Designing a minibinder against an ABM domain-containing protein

Our target is an ABM domain-containing protein: MSRVTFVSRMTVKEGREADFVRLCKQLTEKVHASEPDTLYYEFFRLREPRRYAVIESFASQEAEEAHMNSAALAELGPGIIDCLDGEYVREYLDPFEAP

We start from this minibinder: MREVLELLRRLLRRFLREFRDDPEYSGLFAAALRRLDEAGEEEAGEVAREITRLLFQFMYNEQYRRRRR

The two are predicted to dock like this:
Amino acid sequence: MSRVTFVSRMTVKEGREADFVRLCKQLTEKVHASEPDTLYYEFFRLREPRRYAVIESFASQEAEEAHMNSAALAELGPGIIDCLDGEYVREYLDPFEAP
Amino acid sequence: MREVLELLRRLLRRFLREFRDDPEYSGLFAAALRRLDEAGEEEAGEVAREITRLLFQFMYNEQYRRRRR
């Protein structure tokens, strides 16, 4: 089974960073508590103003799908999206031994 | 859940307005809004998950559509 890893980069609306960070922390706690096949899940500040990233790694495509369909994401994801402005860019990261 | 559904409705209306000149995306958001409006309480959790997934996938796909111009 093939690991799925990516980084998503995003921009947060002026005045919404406190909400964004709070929601991201809540989501991260729920993911860590409820998703044993989500191997890495962490949000980061980027060094430019209002720029953030999340790095996600899943044991399989099925694990990624479970996260995307999760109650946690449905509960907290919409609020996170509401904080965003501008471009949302995802880049998949494959291990050197990937097919 | 009630607050999540209201937020989803607000987001869908915003995106529908923002992409009204894009028939693929505006059709997608209009259909999602109809799905949300038609959902009963037993379906609310499932519909919230479906629409949330759709919004994240839209943001990802929009990146690729813009880059292919």

Every structure here is modeled, and every verdict on binding is a prediction drawn from the modeled interface, with nothing measured.

1. Our first mutant, V4I+R68H, gives a predicted gain over the start. In the binder's first helix, I4 rests against target E75, as valine did. Near the binder's C-terminus, R68 had no stable partner, whereas H68 lies against the target loop at G86 and E87. That new foothold may explain the gain, though we cannot separate the two mutations. We keep both, and this becomes the running best.

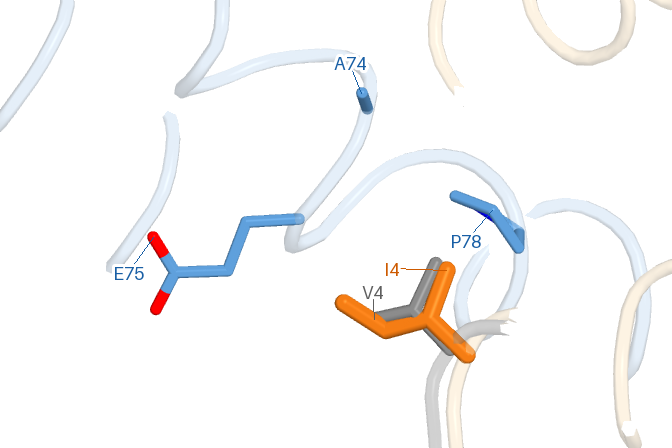
V4I beside target A74, E75 and P78, with the old side chain in gray, the new one in orange and target residues in blue. Each close-up shows one of several predicted models, with close polar atoms joined by dashes; a bond that most other predictions lack is treated as absent in the text.

2. With T52Y+Y60W, both in binder helix 3, predicted affinity decreases sharply. T52 fits against target L73, A74 and P78; tyrosine leaves A74 and reaches G77 and I81. W60 still touches target Y88 and R90 but lacks the tyrosine's hydrogen bond to R90. Binder L55 also loses target I81, so the added bulk may be unseating the helix.

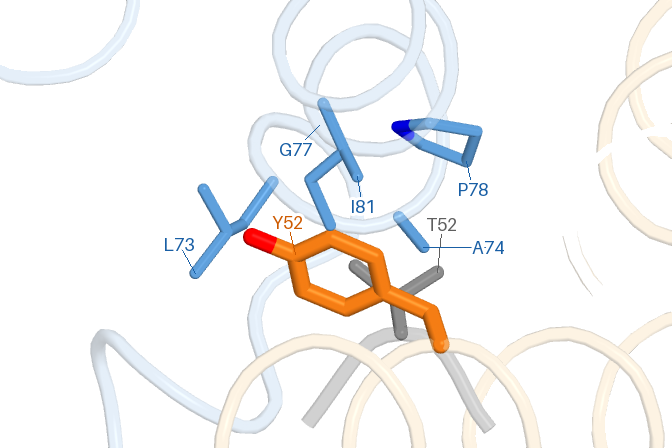
T52Y with target L73, A74, G77, P78 and I81.

3. L8M+M59L is computed to be unfavorable. Both positions keep their partners: binder residue 8 touches target P78, and residue 59 touches target I81 and Y88. What disappears is the contact between binder T52 and P78. Perhaps the fit around that proline is sensitive to shape, but the contacts do not tell us which mutation is responsible.

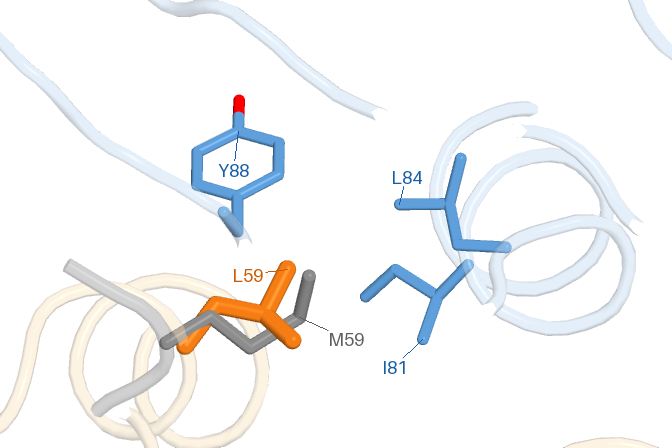
M59L with target I81, L84 and Y88.

4. R10I+R49F+T52V+Q57I brings a large predicted loss, and the model cannot place the binder reliably. In the running best, R10 forms a salt bridge with target D82, and R49 donates a hydrogen bond to the backbone of target N69. Hydrophobic replacements can do neither, a plausible cost. Valine also removes the hydroxyl of T52, while Q57 only grazed target M68.

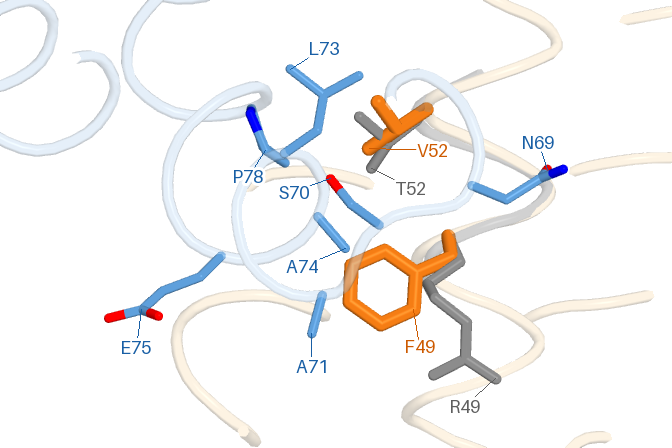
R49F and T52V laid onto the earlier design's pose, near target N69, S70, L73, A74 and P78.

5. For L7T+R53A, predicted affinity is essentially unchanged. The smaller T7 still meets target P78 and D82. A53 stays against target M68 but gives up the arginine's packing and hydrogen bond with target N69. Apparently neither long side chain is essential here, and the running best stands.

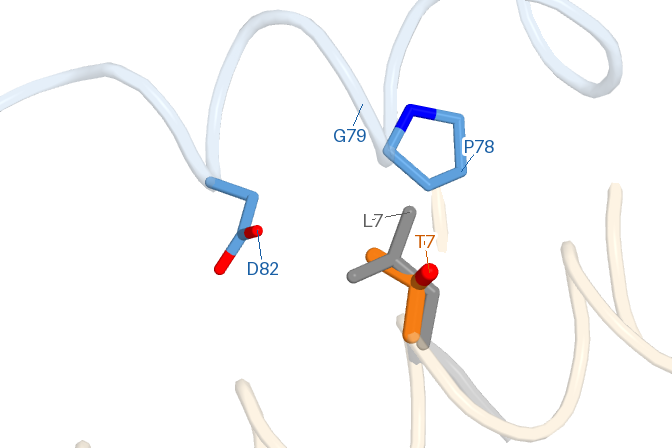
L7T with target P78, G79 and D82.

6. The mutant L55P+M59R is computed to be strongly unfavorable. Binder L55 and M59 both covered target I81, with M59 also reaching Y88, and neither replacement holds a lasting contact. Proline lacks the backbone NH that a helix needs, and arginine brings charge to a hydrophobic patch, so either could do the damage.

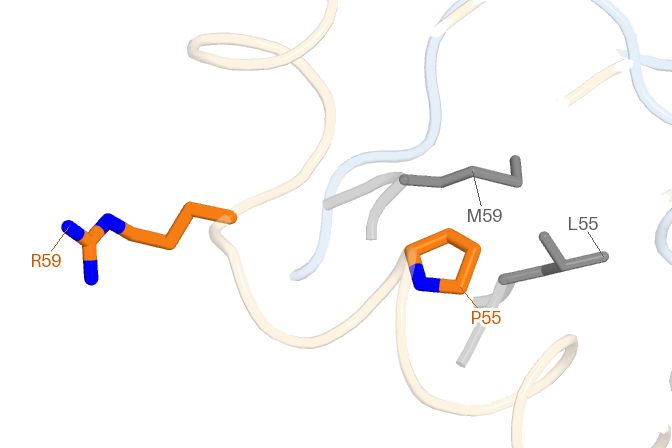
M59R and L55P, with the old binder laid onto the new pose and no target residue close enough to draw.

7. Predicted affinity decreases steeply for L8P+R10Q+M59H+R69E, and no trustworthy pose emerges. Proline replaces the helix 1 leucine that met target P78, glutamine removes the charge paired with target D82, and histidine puts a polar ring where methionine met target I81 and Y88. Binder R69 only brushed target E87, though glutamate could repel it. We have several suspects and cannot choose among them.

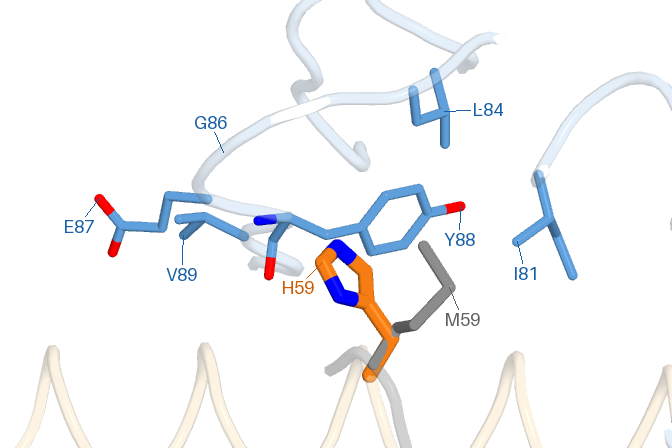
M59H laid onto the earlier design's pose, near target I81, L84 and Y88.

8. From I4W+R49Y+R53W+Q57E we get a large predicted loss, again without a dependable pose. Bulky rings replace the isoleucine at target E75 and the arginines that hydrogen-bond to target N69, while position 57, at the fringe, gains a negative charge. The rings may crowd this stretch of the target, but without a pose that remains a guess.

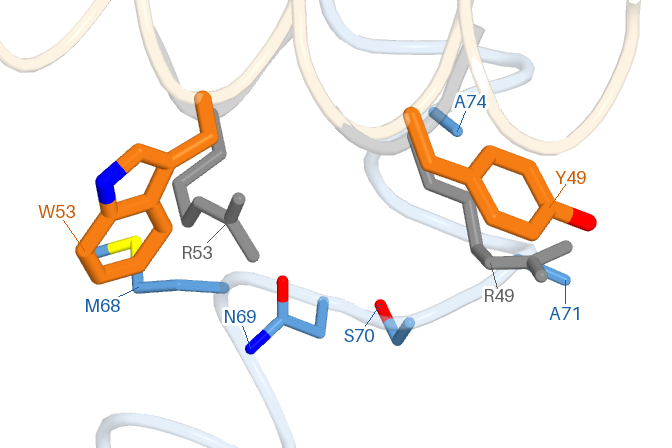
R49Y and R53W with target M68, N69, S70 and A74.

9. L8V+T52S+L55F+F56I is computed to be highly unfavorable. V8 no longer holds target P78, and S52 lets go of target L73. F55 hardly reaches target I81, and I56 loses it while keeping target M68, L73 and G77. The likely lesson is that hydrophobic character alone is insufficient: side chains also need the length and shape to cover P78 and I81.

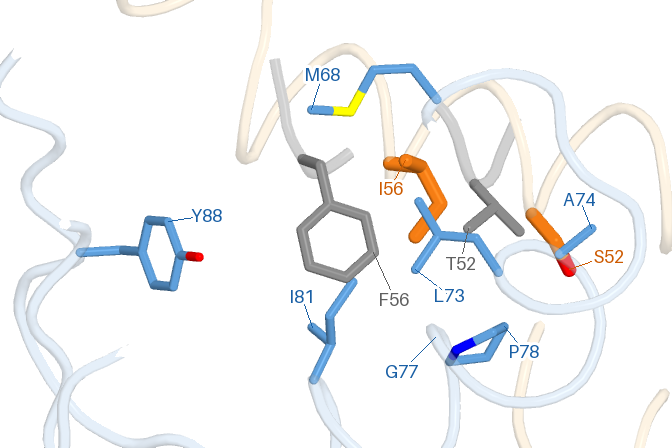
F56I and T52S with target M68, L73, A74, G77, P78 and I81.

10. L11V+M59L shows no clear predicted gain or loss. V11 releases target P78 but keeps I81 and D82, and L59 retains Y88 without I81. Meanwhile, binder R14 finds a hydrogen bond to the backbone of target L84. Since M59L is tolerated here, L8M looks the likelier culprit in mutant 3. We keep the running best.

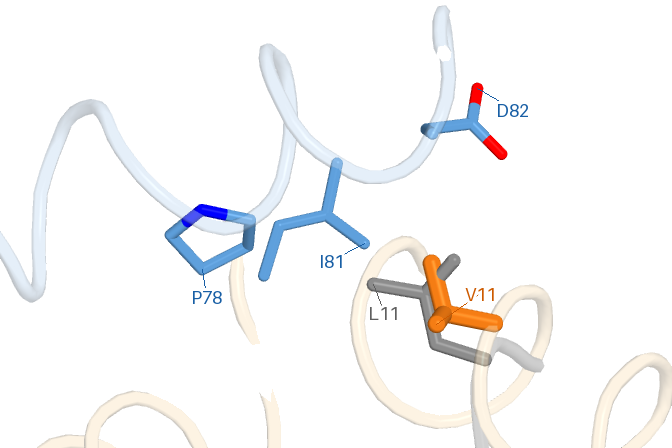
L11V with target P78, I81 and D82.

11. With R10K+R14A+T52S+Y60R, predicted affinity decreases. K10 preserves the salt bridge to target D82, and A14 removes a positive charge near target K13, both reasonable on paper. However, S52 makes only glancing contact with target A74 and P78, and R60 trades a hydrogen bond with target R90 for a like charge beside it. Those two changes probably account for the loss.

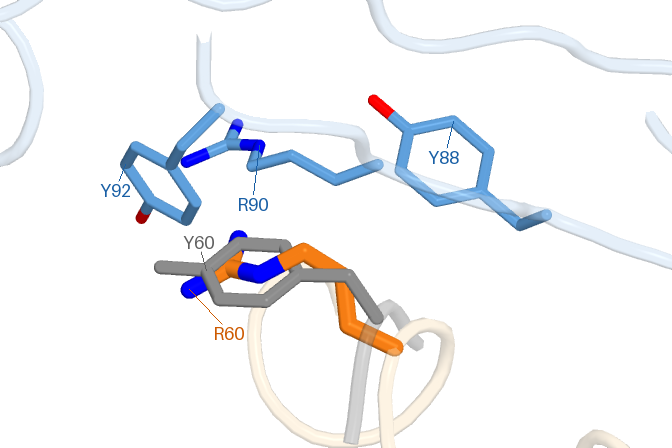
Y60R with target Y88, R90 and Y92.

12. L7T+F15L+M59L+Y60G produces a predicted gain. T7 keeps target P78 and D82, L59 keeps target I81 and Y88, and L15 drops an already marginal contact with I81. G60 scarcely touches target Y88 and R90, but the backbone of binder F56 now hydrogen-bonds to R90. Removing the ring may make room for that bond, although no mutant tests Y60G alone. All four mutations enter the new running best.

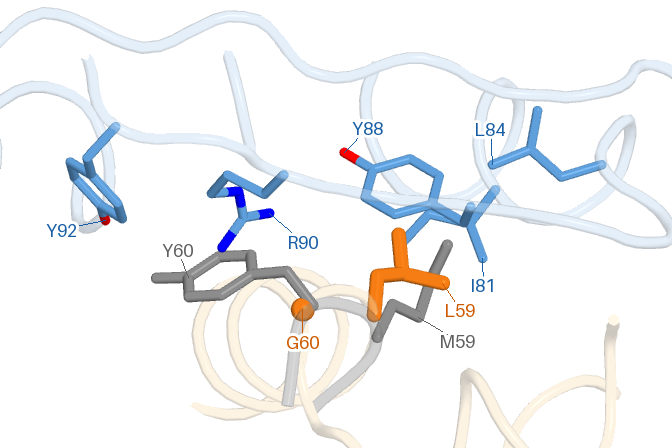
M59L and Y60G with target I81, L84, Y88 and R90.

13. For L8Y+R14K+T52L+L59Y, we see a large predicted loss. The binder shifts and makes attractive new contacts: Y8 hydrogen-bonds to the backbone of target A74, K14 pairs with target D82, and Y59 forms a backbone hydrogen bond with target Y88. But L52 leaves A74, binder T7 and R10 both lose D82, and K14 sits near positive target K13 and R16. The new bonds apparently cannot pay for the displaced fit.

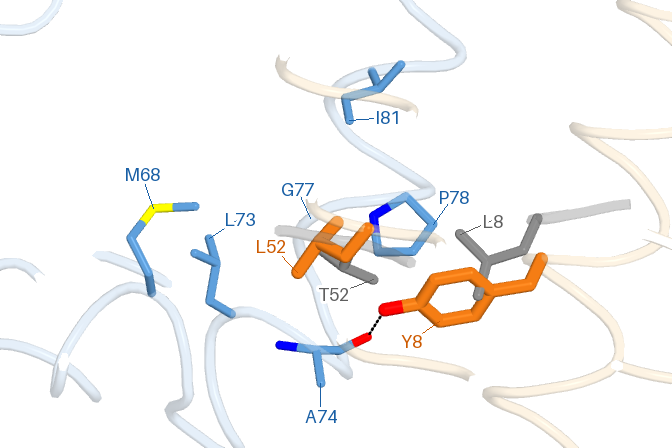
T52L and L8Y with target L73, A74, G77, P78 and I81.

14. L11V+L28M is computed to be about neutral. As in mutant 10, V11 gives up target P78 and holds I81 and D82, which suggests that this position can spare a little length. Residue 28, in binder helix 2, has no regular target contact before or after. Neither mutation is carried forward.

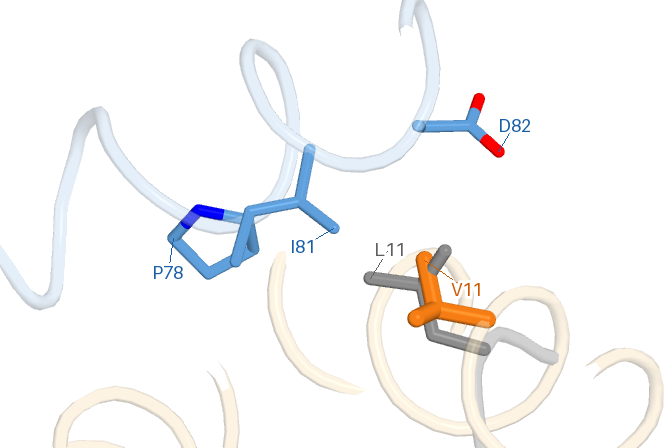
L11V alongside target P78, I81 and D82.

15. Predicted affinity decreases with A44K+L54A. Neither helix 3 position has a persistent target contact in either design, and binder R65 even gains a salt bridge with target E87. The contacts do not explain this result; one possibility is that L54 helps support the binder's own fold.

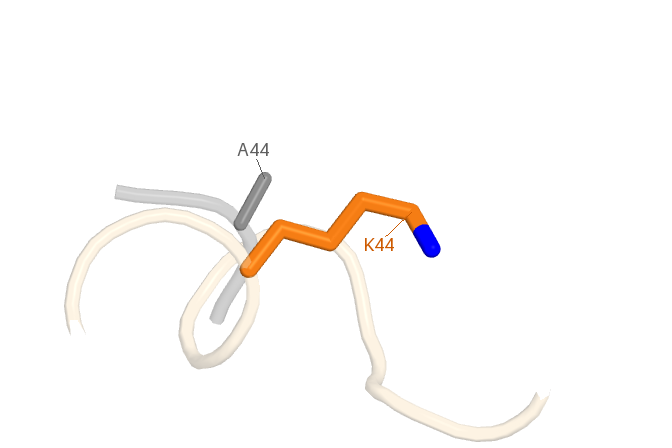
A44K, with no target residue close enough to draw.

16. R65W+H68Y is computed to be unfavorable. In binder helix 4, R65 lay against target V89, while H68 touched target G86 and shared a backbone hydrogen bond with E87. Neither aromatic replacement stays in contact, which suggests that this end of the binder contributes to the interface.

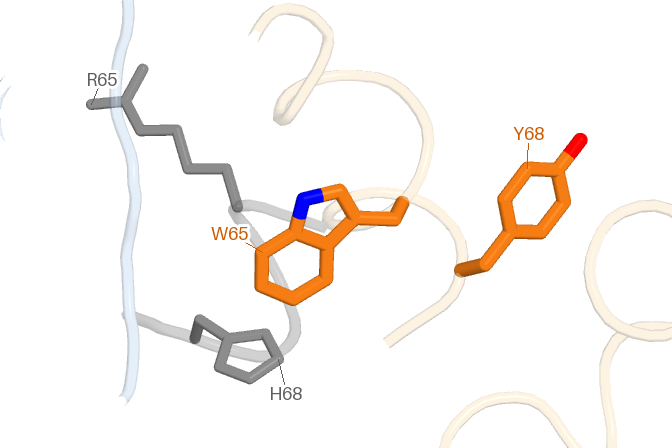
R65W and H68Y, with the old binder laid onto the new pose and no target residue close enough to draw.

The best design overall is mutant 12, which carries V4I+L7T+F15L+M59L+Y60G+R68H and has a confidently modeled interface and a predicted gain over the start: MREILETLRRLLRRLLREFRDDPEYSGLFAAALRRLDEAGEEEAGEVAREITRLLFQFLGNEQYRRRHR

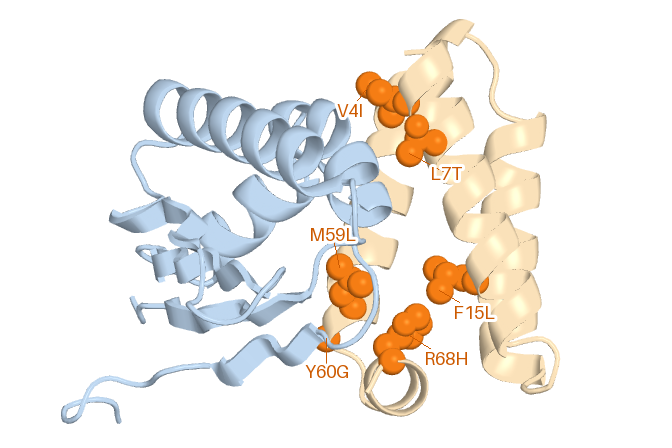
The final complex, with the target in pale blue, the binder in pale orange and side chains that differ from the start as orange spheres.

So what does this target want? Because our mutations always come in groups, the preferences at single positions are inferences. The predictions favor close, mostly hydrophobic coverage of target L73, A74, G77, P78 and I81. On the binder, that means leucine at 8 and 55, leucine or valine at 11, a compact threonine at 52 and phenylalanine at 56. Position 59 suits leucine or methionine, reaching toward target Y88.

Around that center, the predictions favor a positive charge at binder position 10 for target D82, and arginine at 49 beside target S70 and A74. The best design also has glycine at 60, next to target R90, and rests R65 and H68 against target residues 86 to 89. Binder positions 7 and 53 appear to accept smaller side chains.

The changes to avoid, going by these predictions, are prolines in the contact helices, resizing residue 8 or 52, polar or charged groups at 59, a positive charge facing target R90, and bulky aromatics at 49, 65 or 68. Above all, the predictions favor preserving the fit around target P78 and I81 over adding contacts that disturb it.